Biochemist: The target is glutathione peroxidase from Acetobacteraceae.

Target sequence: MTTAYDFTLPGLEAGTINLNDYRGRPLLIVNTASKCGFTPQYEGLQAIWCQFKKAGLVVIGVPSNDFGKQEPGTASEIADFCHRNYGVSFPMAARGSVKGANAIPLFQWLNKECGFLGCPRWNFYKYLINRSGQPAAWFSSLTPPTSPRVRDAIERTLLNG

Starting minibinder: NDDLYGPFSDEPYSDAERERYIRIILKAARNLLRQRRKNPSDPEIEEQIADLIFVILLVLVRIKAPAESVREVLEIIAEIKAIPN

In silico complex, binder last:
């Protein structure tokens, strides 16, 4: 049975993010953009990362230019923006497609598993993966990452397994 | 995976949560209008705007947004749709 841990992402600046290294840990996977009205959600994502990383959560950002062409920069420009403006310290993947037939393998899997309503329709969709590597919840662009509903879902994945 | 926005919670939306979502939705709708005005003939961007409008409408229903707020959002959406291709 395929899990989120079966996927590998190229790292934003260098290297590889092998999700198997996070086996047993919940993941919050987010498609991101630097020139989006929702870009301030990076601040909330960093806060979630800092709050829950010691308990096991891994936040992973995947930059994408699919929605409104809002992530046009180079890898170096994207990395500098995230660090300089929001102090992002969670793993960031290289920019990739997250919708349609050209989506990166992780998002092809997420789109299939989360169904029609859970497919990303804008920047900053959030996909919570439980400790078995299966999707447990998803949240649209309109749900801030620090909302009580997101925190409650994260806490449940940390407690239940 | 049946839940749209938080499958582990069945609590109603508080007034504070509802107000926060409405503020986010209005900002998003105004941003879509600006984007549509800048790119009136791009079918890819048109499809993407329709997708986010769909999400906006689903969230308005789910949070049981007040009629005044729904009306305000729908006026912006009508303006987006009035722009010729």

Structural biologist: Every structure here is predicted, and each verdict on binding comes from a calculation on that structure, not from a measurement.

Biochemist: What does Y21Q do, in the binder's first helix?

Structural biologist: It is predicted to be neutral, so the starting design remains the baseline. Tyr21 packs against the target's Leu142 and Thr143 and hydrogen-bonds to Thr143. Glutamine instead bonds to the Leu142 backbone, which may compensate for losing the ring.

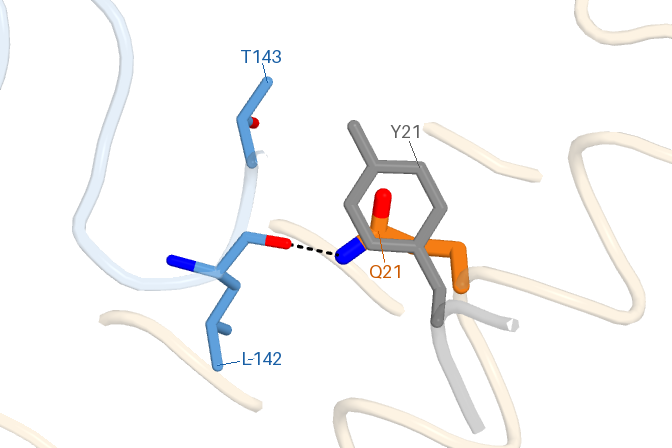
Y21Q beside target Leu142 and Thr143, with the old side chain gray, the new one orange and target residues blue. Here and below, any dashes link polar atoms that lie close in one sampled model; the discussion ignores those that don't recur across predictions.

Biochemist: And N1M with P7L, in the binder's N-terminal loop?

Structural biologist: Computed binding goes down. Neither position makes a lasting target contact before or after, but the pose shifts. The binder's Glu11 and Gln48 lose hydrogen bonds to target Arg149 and Gly68, respectively, and its Leu52 leaves target Trp122. The effect seems indirect, and I can't assign it to either substitution.

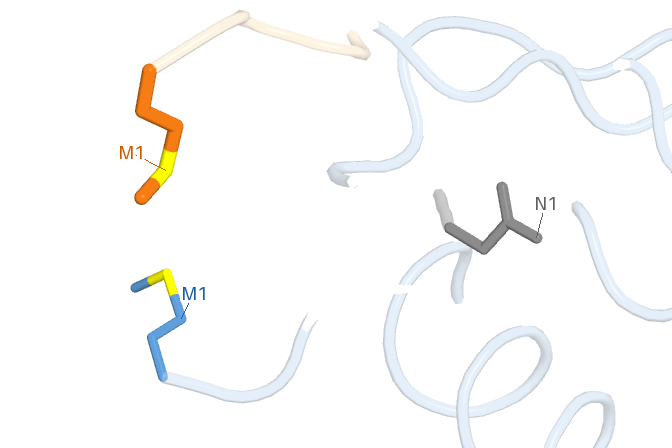
N1M and the target's own Met1, with the old binder superimposed on the new pose.

Biochemist: What about F8I in that loop, together with A28G in the first helix?

Structural biologist: The pair is strongly disfavored by the calculation, which finds no reliable way to seat the binder. In the baseline, Phe8 rests on target Ala136, while Ala28 only grazes target Phe38 and Leu142. Both substitutions remove nonpolar surface, and glycine can also loosen a helix.

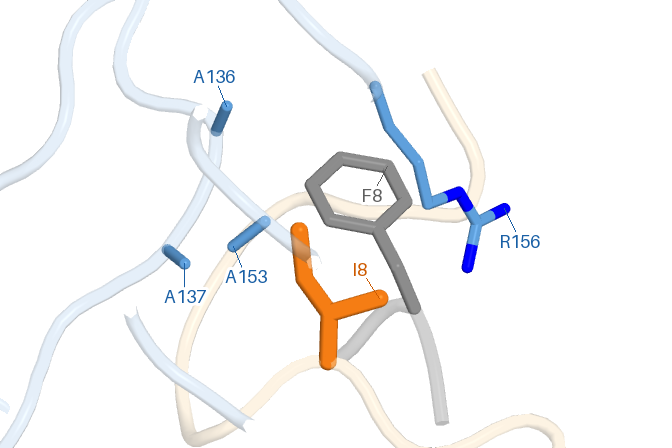
F8I near target Ala136, Ala137, Ala153 and Arg156.

Biochemist: Further along the loop, how do E11W and Y13H fare together?

Structural biologist: They are predicted to weaken binding greatly, leaving the binder's placement uncertain. Both original residues engage the target's Arg149, Glu11 through a backbone hydrogen bond and Tyr13 by packing. Removing a nearby negative charge and shrinking the ring might each unsettle that arrangement.

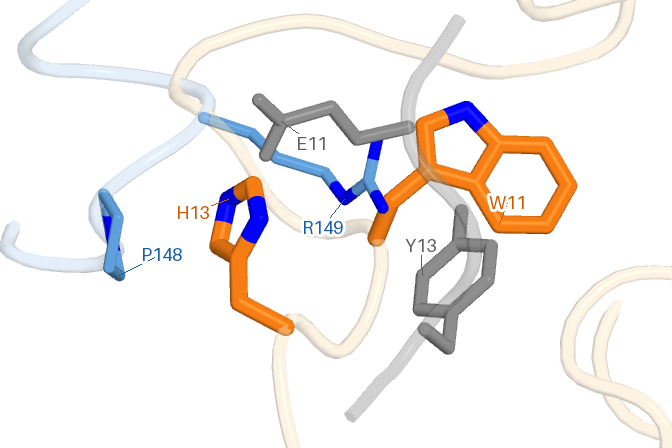
E11W and Y13H near target Pro148 and Arg149, with the variant superimposed on the earlier pose.

Biochemist: What happens with D51K, in the second helix?

Structural biologist: Computed binding drops sharply, and no dependable pose emerges. The binder's Asp51 lies against the target's Arg121. Lysine would put a positive charge beside that arginine, so repulsion is a plausible cause.

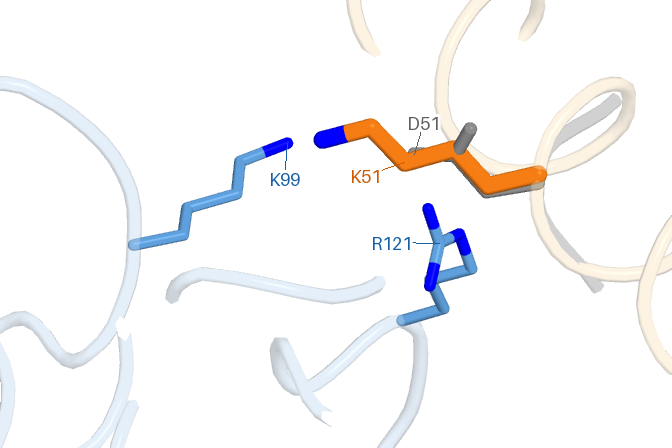
D51K near target Lys99 and Arg121, with the variant superimposed on the earlier pose.

Biochemist: And P12L, back in the loop?

Structural biologist: It is predicted to be highly deleterious, with no convincing complex. Pro12 only brushes the target's Arg149, so its contacts don't explain so large an effect. Proline restricts the backbone, and it may hold its neighbors Glu11 and Tyr13 in position.

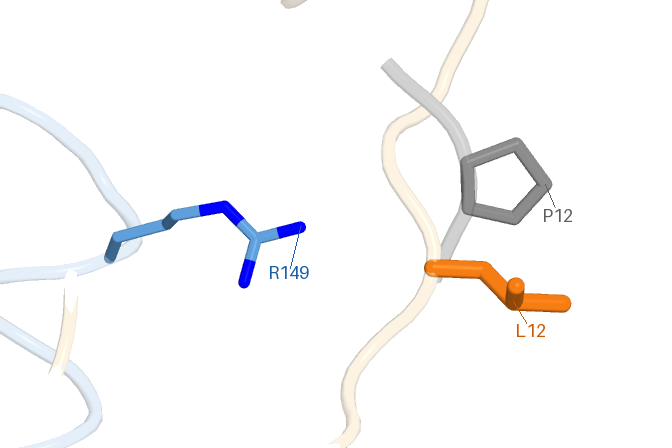
P12L beside target Arg149.

Biochemist: How does E17L do, in the first helix?

Structural biologist: The modelled interface deteriorates badly, to the point that the pose cannot be trusted. The binder's Glu17 forms a salt bridge with target Arg149. Leucine offers neither charge nor hydrogen bonds to that arginine, which probably accounts for the loss.

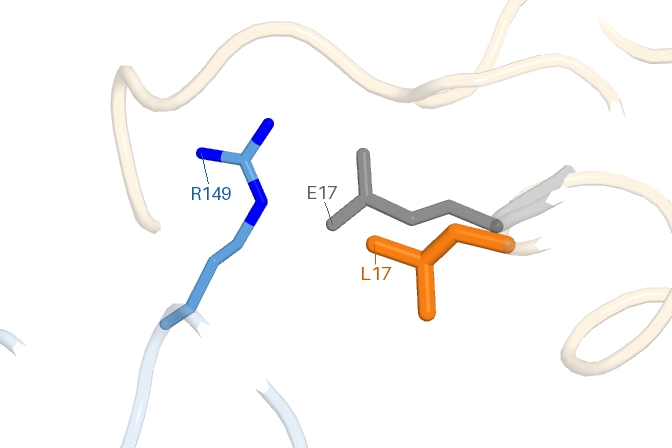
E17L beside target Arg149, with the variant superimposed on the earlier pose.

Biochemist: What does F8I do on its own?

Structural biologist: It is predicted to weaken binding. Phe8's contact with target Ala136 disappears, and the shorter, branched isoleucine finds no stable partner. The decline is milder than with A28G included, suggesting that the glycine adds damage in that pair.

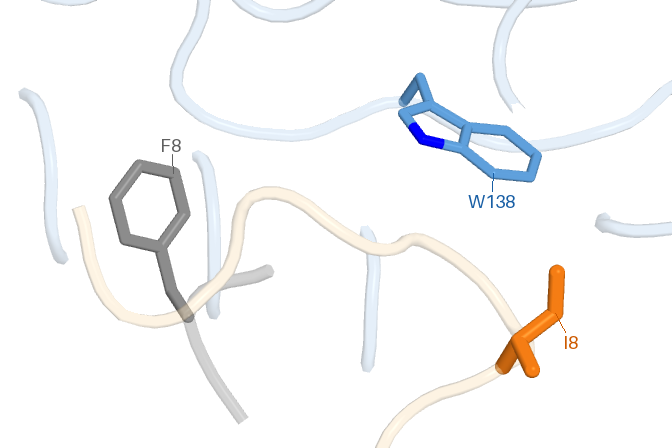
F8I near target Trp138, with the old binder superimposed on the new pose.

Biochemist: And Q48D, in the second helix?

Structural biologist: Computed binding goes up substantially, and this variant becomes the baseline. Gln48 packs on the target's Phe67 and Trp122 and hydrogen-bonds to the backbones of Asp66 and Gly68. Aspartate gives up the Asp66 bond but keeps the rest, fits against Gly68 and forms a salt bridge with target Lys99. The binder's Ile45 also settles onto Gly68. The likely advantage is a negative charge placed where the lysine can reach it.

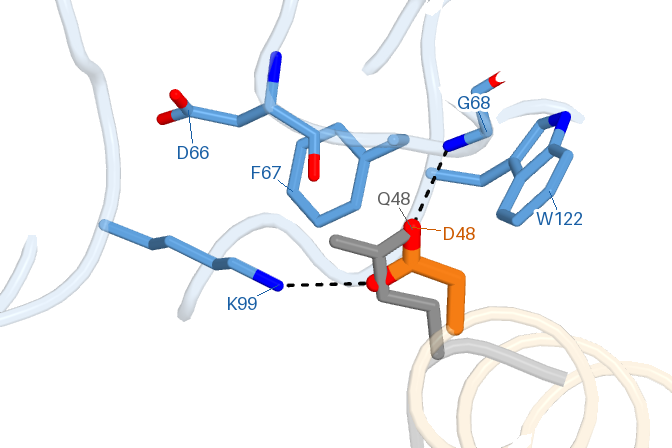
Q48D among target Asp66, Phe67, Gly68, Lys99 and Trp122.

Biochemist: With Asp48 carried forward, what does E17Q do?

Structural biologist: The calculation disfavors it heavily and yields no credible pose. Glutamine is about the size of glutamate and can still hydrogen-bond, but it cannot make the salt bridge to target Arg149. Taken with E17L, this points to the charge itself as what matters.

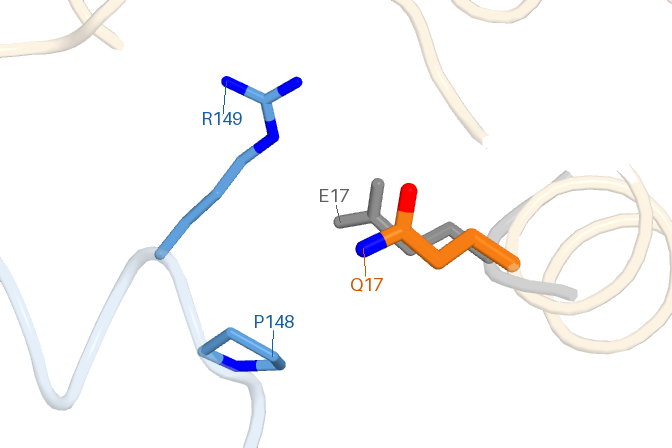
E17Q near target Pro148 and Arg149.

Biochemist: What about E44F with D48Q, both in the second helix?

Structural biologist: Computed binding falls steeply. Phe44 still lies against target Lys69 but lacks Glu44's salt bridge to it. Gln48 keeps its packing on target Phe67 and Trp122, while Asp48's links to Lys99 and Gly68 vanish. The binder's Leu32 also loses contact with Trp122. Leaving these lysines without their salt bridges here is probably costly.

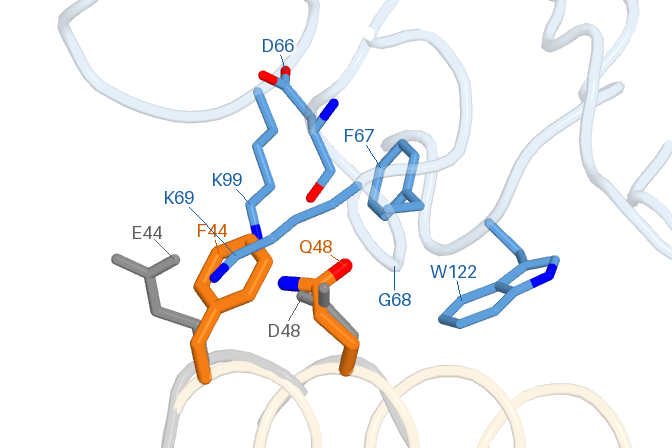
D48Q and E44F among target Asp66, Phe67, Gly68, Lys69, Lys99 and Trp122.

Biochemist: And E44F alone?

Structural biologist: It is predicted to be deleterious, though less so than the pair. Again the salt bridge to target Lys69 goes, and binder Leu32 slips off target Trp122. Packing against the lysine apparently cannot replace pairing with its charge, and the gap between the two variants supports a separate contribution from Asp48.

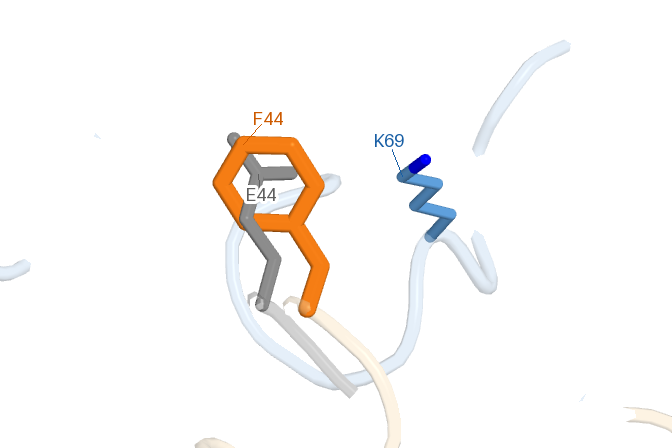
E44F beside target Lys69.

Biochemist: How does F8H in the loop combine with I45Y in the second helix?

Structural biologist: The modelled interface deteriorates. In this baseline Phe8 hardly reaches target Ala136, whereas His8 packs on target Arg149 and Arg156 and hydrogen-bonds to the latter. Tyr45 sits on target Gly68, as isoleucine does. However, the binder's Leu32 and Glu44 lose their packing on target Trp122 and Lys69, respectively. Those losses may outweigh the new contacts, but neither substitution can be singled out.

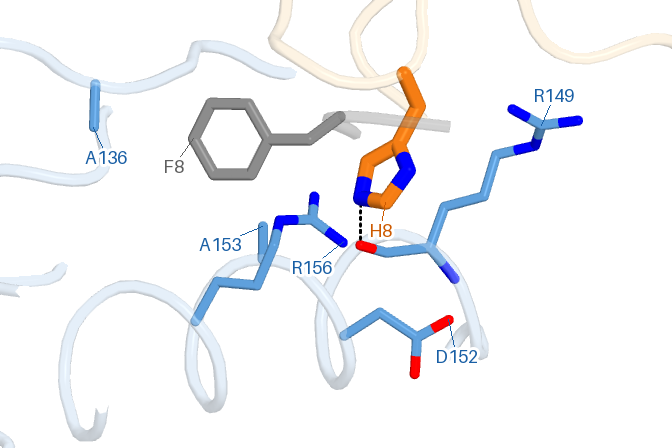
F8H near target Ala136, Arg149, Asp152, Ala153 and Arg156.

Biochemist: What about F8Y and P12E, both in the loop?

Structural biologist: Together they are predicted to weaken binding severely. Neither new residue holds on to the target, and the backbone hydrogen bond that Pro12 makes to target Arg149 in this baseline is gone. The binder shifts, its Tyr13 and Glu17 releasing Arg149 too. Its Tyr21 trades the bond to target Thr143 for one to the Leu142 backbone and meets Phe38, while its Ile24 reaches target Gly37. These gains apparently cannot replace the hold on Arg149. Losing the proline is a suspect, given P12L, though this pair doesn't isolate it.

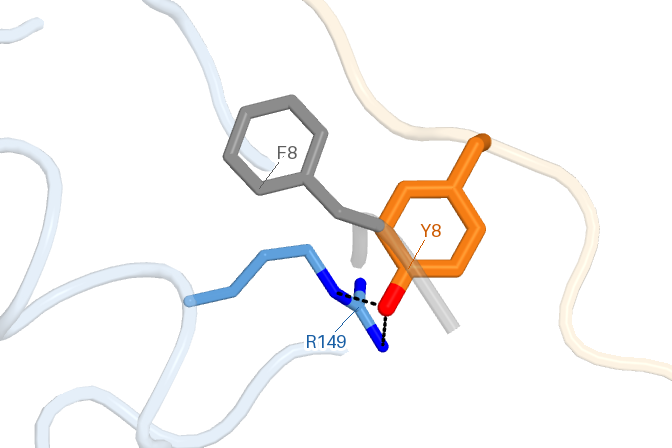
F8Y near target Arg149, with the old binder superimposed on the new pose.

Biochemist: What do N31Y and L52F do, one in each helix?

Structural biologist: The calculation favors them, and both are carried into a new baseline. Asn31 scarcely meets target Gly37, but Tyr31 packs on the target's Cys36, Gly37 and Trp122 and hydrogen-bonds to Gln70, Trp122 and the Gly37 backbone. Phe52 keeps Leu52's contact with Trp122 and extends to target Phe38, Ser141 and Leu142. Elsewhere, binder Ile45 gains target Lys69, while binder Val55 leaves Leu142. The larger rings seem to fill space around Trp122, with tyrosine also serving the polar groups there. The credit belongs to the pair.

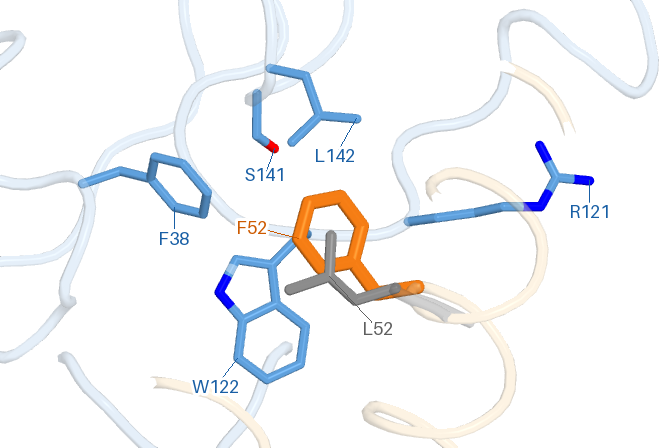
L52F among target Phe38, Arg121, Trp122, Ser141 and Leu142.

Biochemist: And F8L in the loop with L32V in the first helix?

Structural biologist: Computed binding goes down. Phe8 now only skims target Arg156, and Leu8 packs on target Leu117 instead. Val32 loses Leu32's contact with target Trp122, and binder Ile25 comes away from target Leu142. Valine may be too short to reach the tryptophan, though either substitution could contribute.

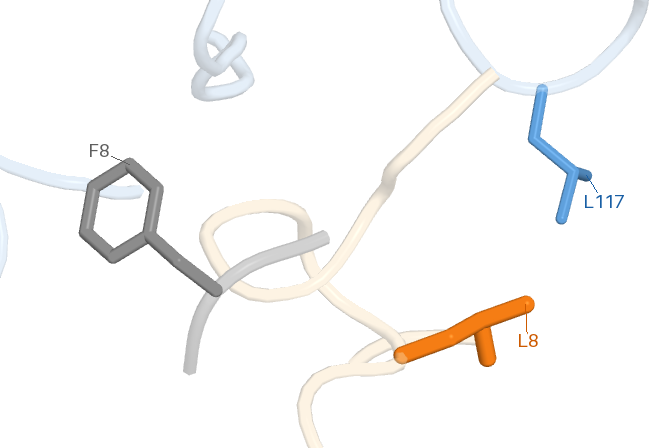
F8L near target Leu117, with the old binder superimposed on the new pose.

Biochemist: Which design comes out best overall?

Structural biologist: The one carrying Q48D, N31Y and L52F. Its predicted binding is much stronger than the starting design's, and its interface is modelled with confidence.

Final sequence: NDDLYGPFSDEPYSDAERERYIRIILKAARYLLRQRRKNPSDPEIEEDIADFIFVILLVLVRIKAPAESVREVLEIIAEIKAIPN

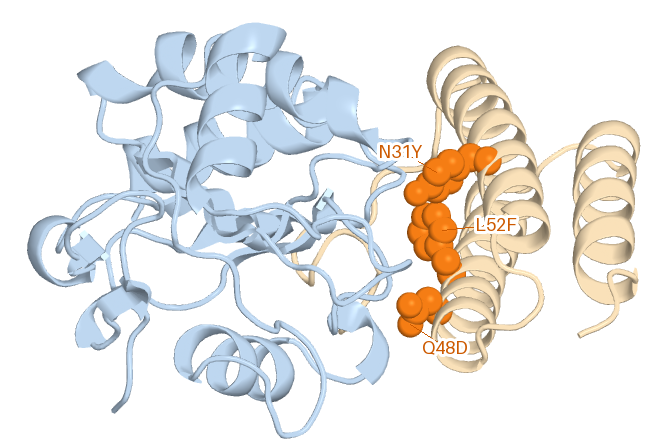
The final complex, with the target pale blue, the binder pale orange and the side chains that differ from the start as orange spheres.

Biochemist: So what does this target want from a binder?

Structural biologist: The predictions favor acidic side chains facing its basic ones: binder Glu17 at target Arg149, Glu44 at Lys69, Asp48 at Lys99 and probably Asp51 beside Arg121. They also favor bulky packing around the target's Trp122 and Leu142, supplied by the aromatic pair Tyr31 and Phe52 along with Leu32. The binder's loop from Glu11 to Tyr13 is best kept intact against Arg149, proline included, and no variant replacing Phe8 does better. Position 21 accepts either tyrosine or glutamine, each able to hydrogen-bond to the target.

The calculations argue against neutralizing the acids at 17, 44 and 48, putting a positive charge at 51, or accepting new peripheral contacts at the expense of those with Arg149 and Trp122.